Fitting a nanobody to the N-terminal domain of a resolvase

How does a binder cover a greasy patch without stranding the polar groups around it? That was the problem posed by this site on the N-terminal domain of a resolvase from Pseudomonadota. Valines and methionines lay beside charged side chains and a strand with exposed backbone, so burying carbon and satisfying hydrogen bonds had to go together.

The target sequence: MANQRIGYVRVSSLNQNPERQLDGIKLDKVFTDKASARNTNRPQLQAALNHIRSGDTLIVHSMDRLARNVEDMVKLVREMNDRGVSVNSLRRI

The starting nanobody: QVQLVETGGGLVQPGGSLRLSCTASGFTGGIDLMTWYRQAPGKQRELVAVIFSRTPDTNYTDSVRGRFTISRDNTKNMVYLQMNSLKPEDTAVYYCNVGSNTSWGQGTQVTVSS

All structures and all gains or losses in binding were computed, and none was checked by experiment. Numbering runs sequentially along each chain, with no antibody scheme. Each trial mutated the incumbent, the best nanobody so far.

The first trial was D57E, in CDR2, where the binder's Asp57 formed a salt bridge with the target's Arg91. Predicted affinity went up, and the variant became the incumbent. Glu57 kept the bridge, packed against the target's Ser62 and Met63, and hydrogen-bonded to Ser89 and the Met63 backbone. One extra methylene apparently brought new partners within the carboxylate's reach.

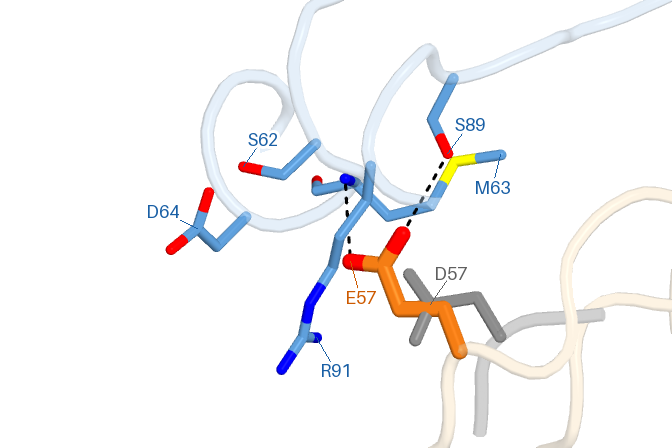
D57E near the target's Ser62, Met63, Ser89 and Arg91, with the old side chain gray, the new one orange and target residues blue. Here and below, any dashes link polar atoms that lie close in one sampled model; some don't hold up in repeat predictions, and the text doesn't count them.

Next came S100N in CDR3, where the serine rested against the target's Asn81 and Asp82. The modelled hold on the target was essentially unchanged, so the incumbent stayed. Asn100 hydrogen-bonded to Asp82 and, through its backbone, to Arg78, but the binder's Arg54 lost a bond to the target's Asn88. The gains and loss may have cancelled.

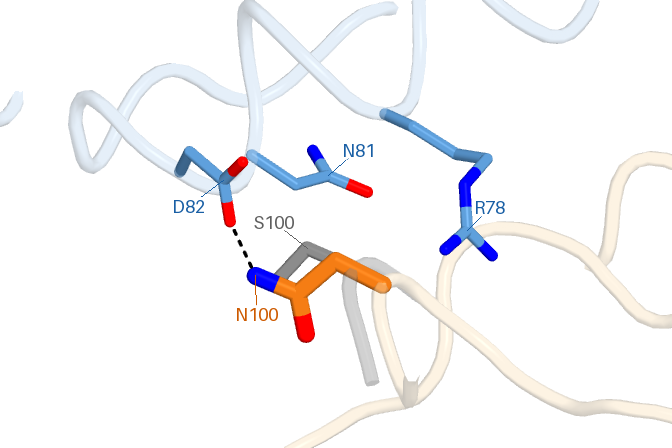
S100N beside the target's Arg78, Asn81 and Asp82.

The third trial combined F52Y, N59E and S100T. In CDR2, Phe52 lay against the target's Met63, Met73 and Val77, and Asn59 against Val70, while Ser100 touched Asn81 and Asp82. Versus the incumbent, this variant was predicted to be much the weaker binder. Thr100 kept the serine's contacts, but Tyr52 lost Val77, and Glu59 lay against Val70 and Met73. Putting a hydroxyl or a charge on that greasy surface was plausibly costly.

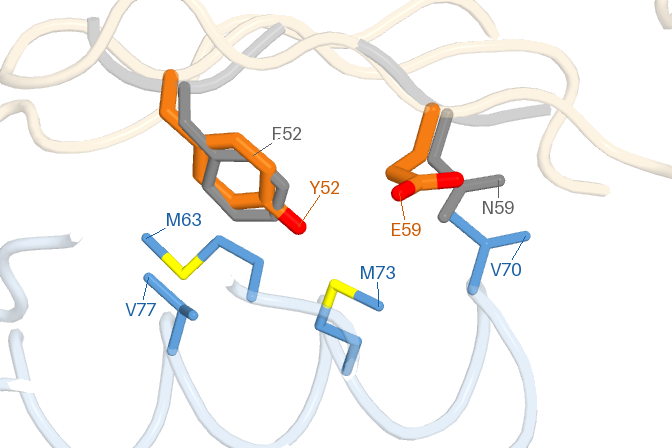
F52Y and N59E with the target's Met63, Val70, Met73 and Val77.

Then came D32R, V50M and N97S. Asp32, in CDR1, hydrogen-bonded to the target's Asn81 and the Val87 backbone. Val50, in CDR2, sat against Val74, and Asn97, in CDR3, only grazed Arg78. After these mutations, the binder was expected to bind far more loosely. No reliable bound arrangement emerged, leaving no contacts to read. Two longer side chains may have crowded the interface.

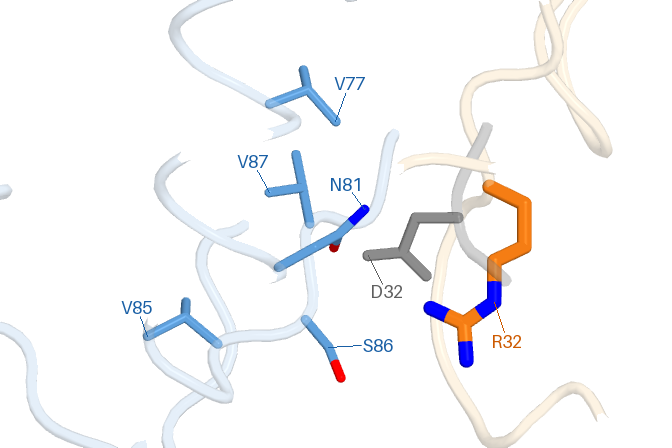
D32R near the target's Asn81, Val85, Ser86 and Val87.

The fifth trial changed CDR2 with R54L, T55I and N59D. Arg54 hydrogen-bonded to the target's Asn88 and, through its backbone, to Arg92, while Thr55 touched Ser89 and Asn59 touched Val70. In the model, this binder engaged the target much less tightly than the incumbent did. Leu54 scarcely reached Asn88, Ile55 lay against Asn88 and Ser89, and Asp59 stayed on Val70. Hydrocarbon now faced polar residues and an acid faced a valine, either of which could have hurt.

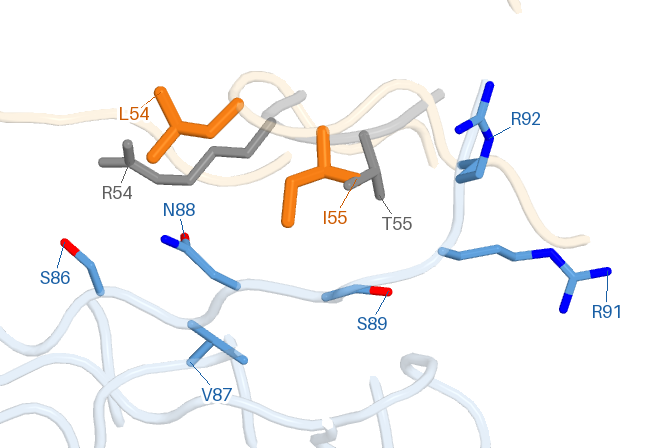
R54L and T55I along the target's Ser86, Val87, Asn88 and Ser89.

The sixth tried D32N, R54Q and T55S. Again, Asp32 bonded to the target's Asn81 and Val87, Arg54 bonded to Asn88 and Arg92, and Thr55 touched Ser89. According to the prediction, the variant bound better than the incumbent, and all three mutations were carried forward. Asn32 hydrogen-bonded to the backbones of the target's Val85 and Val87, Gln54 packed against Val87 and Asn88, and Ser55 bonded to Ser89. An amide can both donate and accept hydrogen bonds, which probably suited the exposed backbone, though no single mutation could be credited.

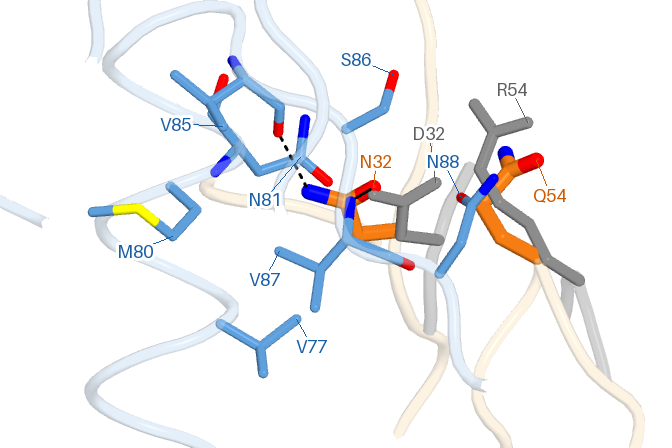
D32N and R54Q with the target's Asn81, Val85, Val87 and Asn88.

L33S, E57D and T102V followed. Leu33, in CDR1, covered the target's Val74, Val77 and Arg78. Glu57 engaged Ser62, Met63 and Ser89, and Thr102, in CDR3, brushed Arg78. Predicted affinity fell sharply. Ser33 hardly reached the helix, Asp57 kept its hydrogen bonds but lost Ser62, and Val102 made no lasting contact. Stripping away leucine's hydrophobic cover probably compounded the reversal of the first trial's gain.

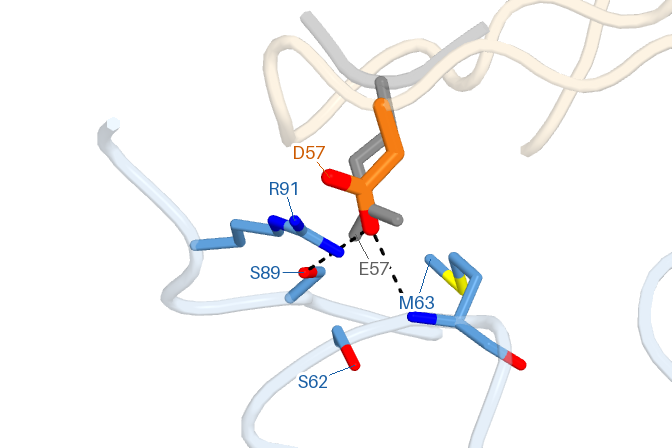
E57D near the target's Ser62, Met63, Ser89 and Arg91.

The eighth trial was P56D, at a CDR2 proline that leaned on the target's Ile93. The computed grip was about the same, and the proline stayed. Asp56 only skimmed Ile93, which the binder's Glu57 now touched, and Ser55 lost its bond to the target's Ser89. The proline's contact seemed dispensable.

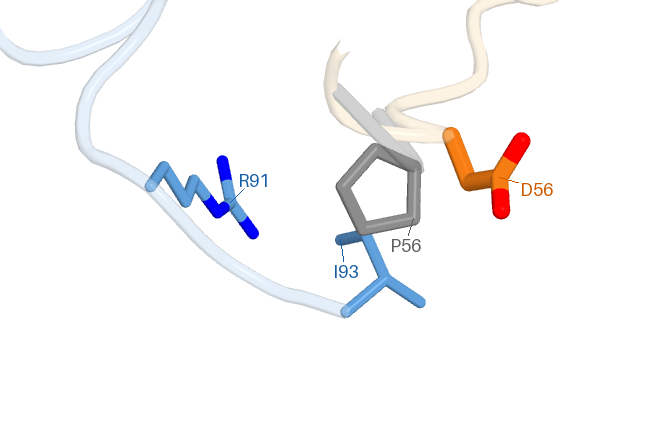
P56D beside the target's Arg91 and Ile93.

E57Q then removed the charge from the glutamate that packed against the target's Ser62 and Met63 and bonded to Ser89 and the Met63 backbone. Versus the incumbent, this was predicted to be the weaker binder. Gln57 held on to Met63 but lost Ser62 and Ser89. Since the two side chains are nearly the same size, the carboxylate itself seemed to matter, perhaps as a stronger hydrogen-bond acceptor with the target's Arg91 nearby.

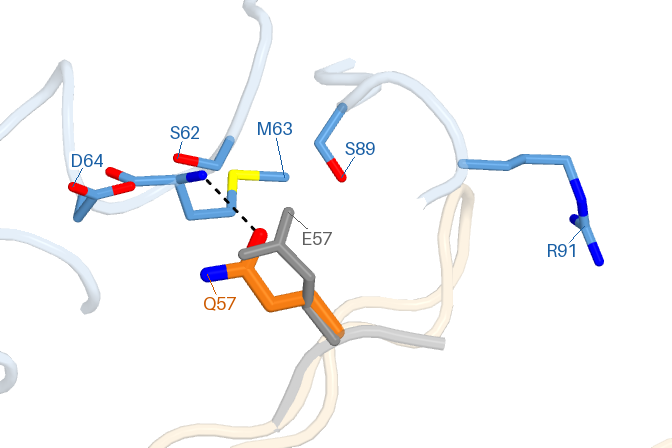
E57Q with the target's Ser62, Met63, Ser89 and Arg91.

The tenth trial joined E57G, N59L and G99D. Besides the glutamate's network, these involved Asn59, on the target's Val70, and CDR3's Gly99, whose backbone bonded to Arg78. Afterward, the binder was expected to bind much more loosely. The model could not place it with confidence. Deleting the carboxylate at 57 was a likely contributor, but the other mutations could not be cleared.

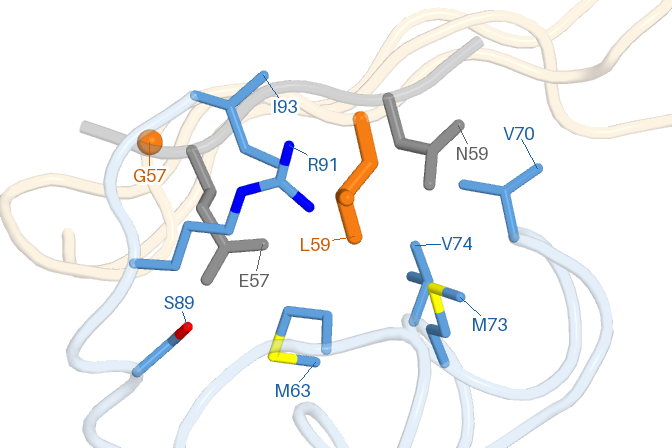
E57G and N59L near the target's Met63, Val70, Ser89 and Arg91.

Next were L33I, E57K and S100G. Leu33 covered the target's Val74, Val77 and Arg78, Glu57 held Ser62, Met63 and Ser89, and Ser100 touched Asn81 and Asp82. This binder was modelled as engaging the target far less tightly than the incumbent. Ile33 kept leucine's partners, but Gly100 made only glancing contacts, and Lys57 abandoned the network and merely brushed Ile93. A positive charge was probably ill suited to a spot that favored an acid.

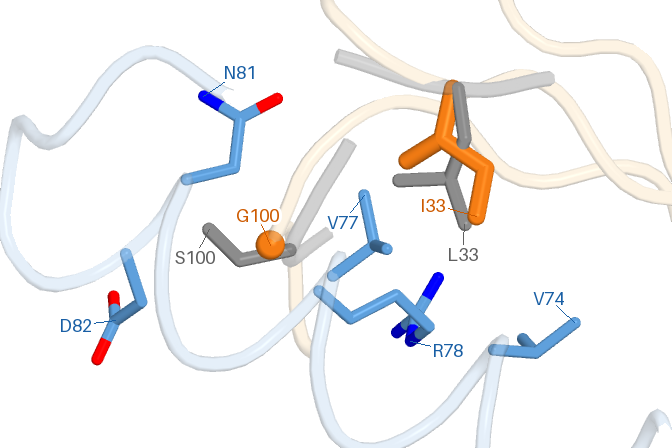
L33I and S100G along the target's Val74, Val77, Arg78, Asn81 and Asp82.

The twelfth trial made N32Y, F52V and P56T. Asn32 bonded to the target's Asn81, Val85 and Val87, Phe52 covered Met63, Met73 and Val77, and Pro56 touched Ile93. According to the prediction, the variant bound far worse than the incumbent. Tyr32 lost the hydrogen bonds, Val52 reached only Met63, and Thr56 grazed Ile93. The tyrosine was probably too bulky for its place, and the valine too small.

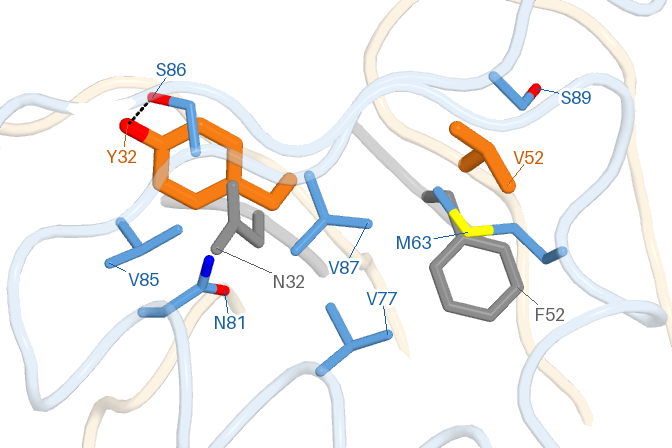
N32Y and F52V with the target's Met63, Val77, Asn81, Val85 and Val87.

Then came L33F, P56G and S100E. Leu33 lay on the target's Val74, Val77 and Arg78, Pro56 on Ile93, and Ser100 on Asn81 and Asp82. Predicted affinity rose, and this variant took over as incumbent. Phe33 kept the same partners, while Gly56 nearly left Ile93. Glu100 packed against Arg78 and Asn81 and bonded to Arg78 through its backbone, despite the like charge of Asp82 close by. A broader hydrophobic face, a more flexible loop or an acid near arginine could each have helped.

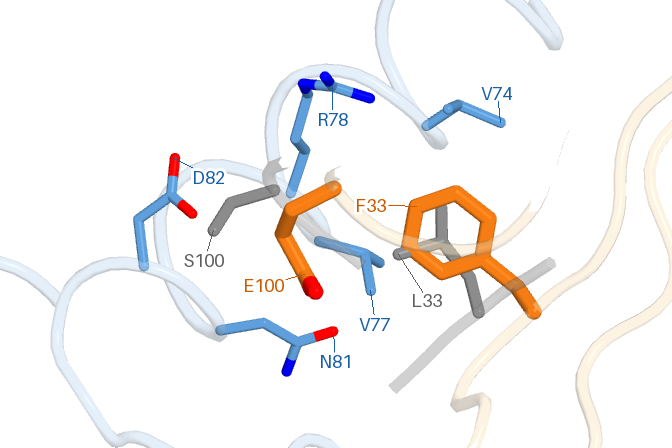
L33F and S100E against the target's Val74, Val77, Arg78, Asn81 and Asp82.

N59P replaced an asparagine that now touched the target's Val70 and Met73. The predicted hold was about unchanged, so the asparagine remained. Pro59 touched the same pair, suggesting that modest packing mattered more here than the amide.

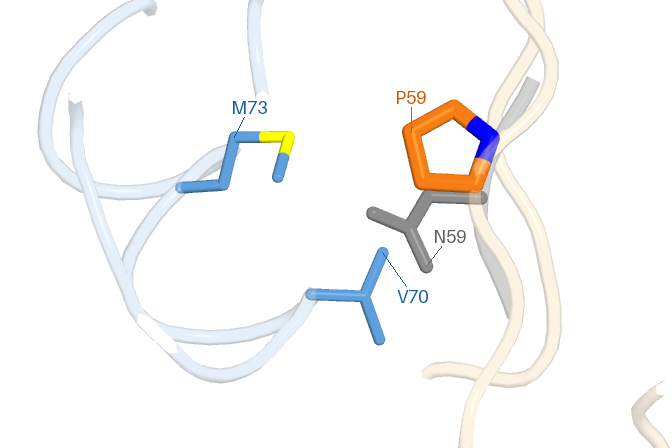
N59P beside the target's Val70 and Met73.

The fifteenth trial was F52K, at the ring covering the target's Met63, Met73 and Val77. Versus the incumbent, the variant was predicted to be a far weaker binder. No dependable complex was found. With only one mutation the inference was fairly direct: lysine gave up the ring's packing and brought a charge to a surface with nothing to neutralize it.

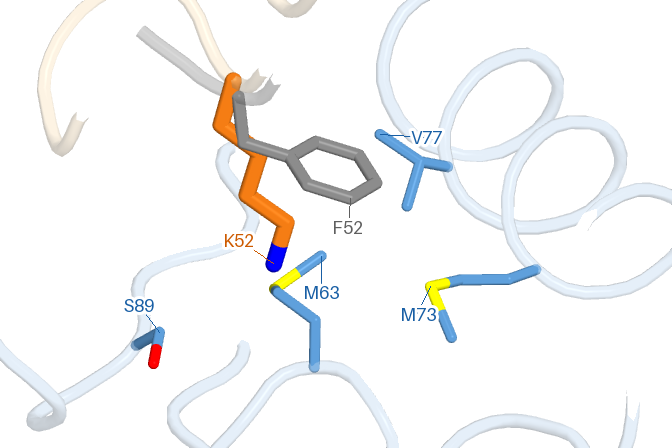
F52K, laid onto the incumbent's pose, with the target's Met63, Met73 and Val77.

The sixteenth combined F33L, N59R and E100Q. Phe33 covered the target's Val74, Val77 and Arg78, Asn59 touched Val70 and Met73, and Glu100 lay against Arg78 and Asn81. After these mutations, the binder was expected to bind more loosely. Leu33 kept the same partners, but Gln100 lost Arg78. Arg59 gained a salt bridge with the target's Asp64 while approaching the like-charged Arg91. The new bridge apparently could not repay the other changes.

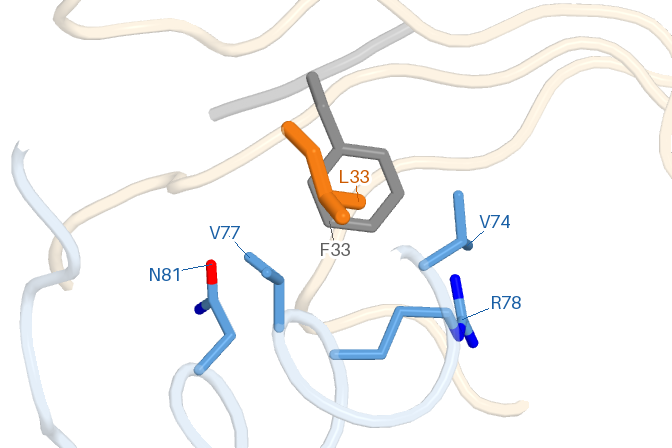
F33L with the target's Val74, Val77, Arg78 and Asn81.

The best design overall was therefore that of the thirteenth trial, carrying D32N, L33F, R54Q, T55S, P56G, D57E and S100E. It was predicted to bind far better than the starting nanobody, with a confidently modelled interface.

Its sequence: QVQLVETGGGLVQPGGSLRLSCTASGFTGGINFMTWYRQAPGKQRELVAVIFSQSGETNYTDSVRGRFTISRDNTKNMVYLQMNSLKPEDTAVYYCNVGENTSWGQGTQVTVSS

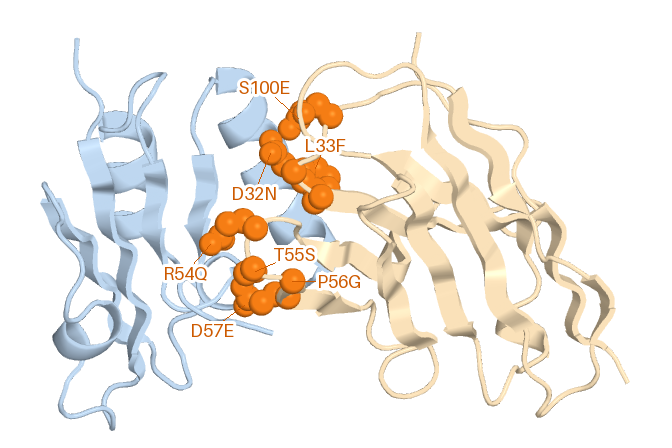
The final complex, with the target pale blue, the binder pale orange and side chains that differ from the start as orange spheres.

So what did this target want? The predictions favored hydrophobic cover for its Met63, Val70, Met73, Val74 and Val77, supplied by the binder's Phe52, Phe33, Val50 and framework Leu47. They favored glutamate at binder position 57, with the reach and charge to engage the target's Ser62, Met63 and Ser89 near Arg91. Around the target's Asn81, Asn88 and Ser89, the favored designs used neutral polar residues, Asn32, Gln54 and Ser55, while the backbones of the binder's Gly99 and Glu100 held the target's Arg78. Binder positions 56 and 100 allowed some variety, and 59 accepted asparagine or proline.

The predictions argued most clearly against lysine at binder position 52 and against shortening or neutralizing Glu57. More tentatively, because these came only in combinations, they disfavored tyrosine or valine at 52, bulk at 32, serine at 33, hydrocarbon at 54 and 55, and charge at 59.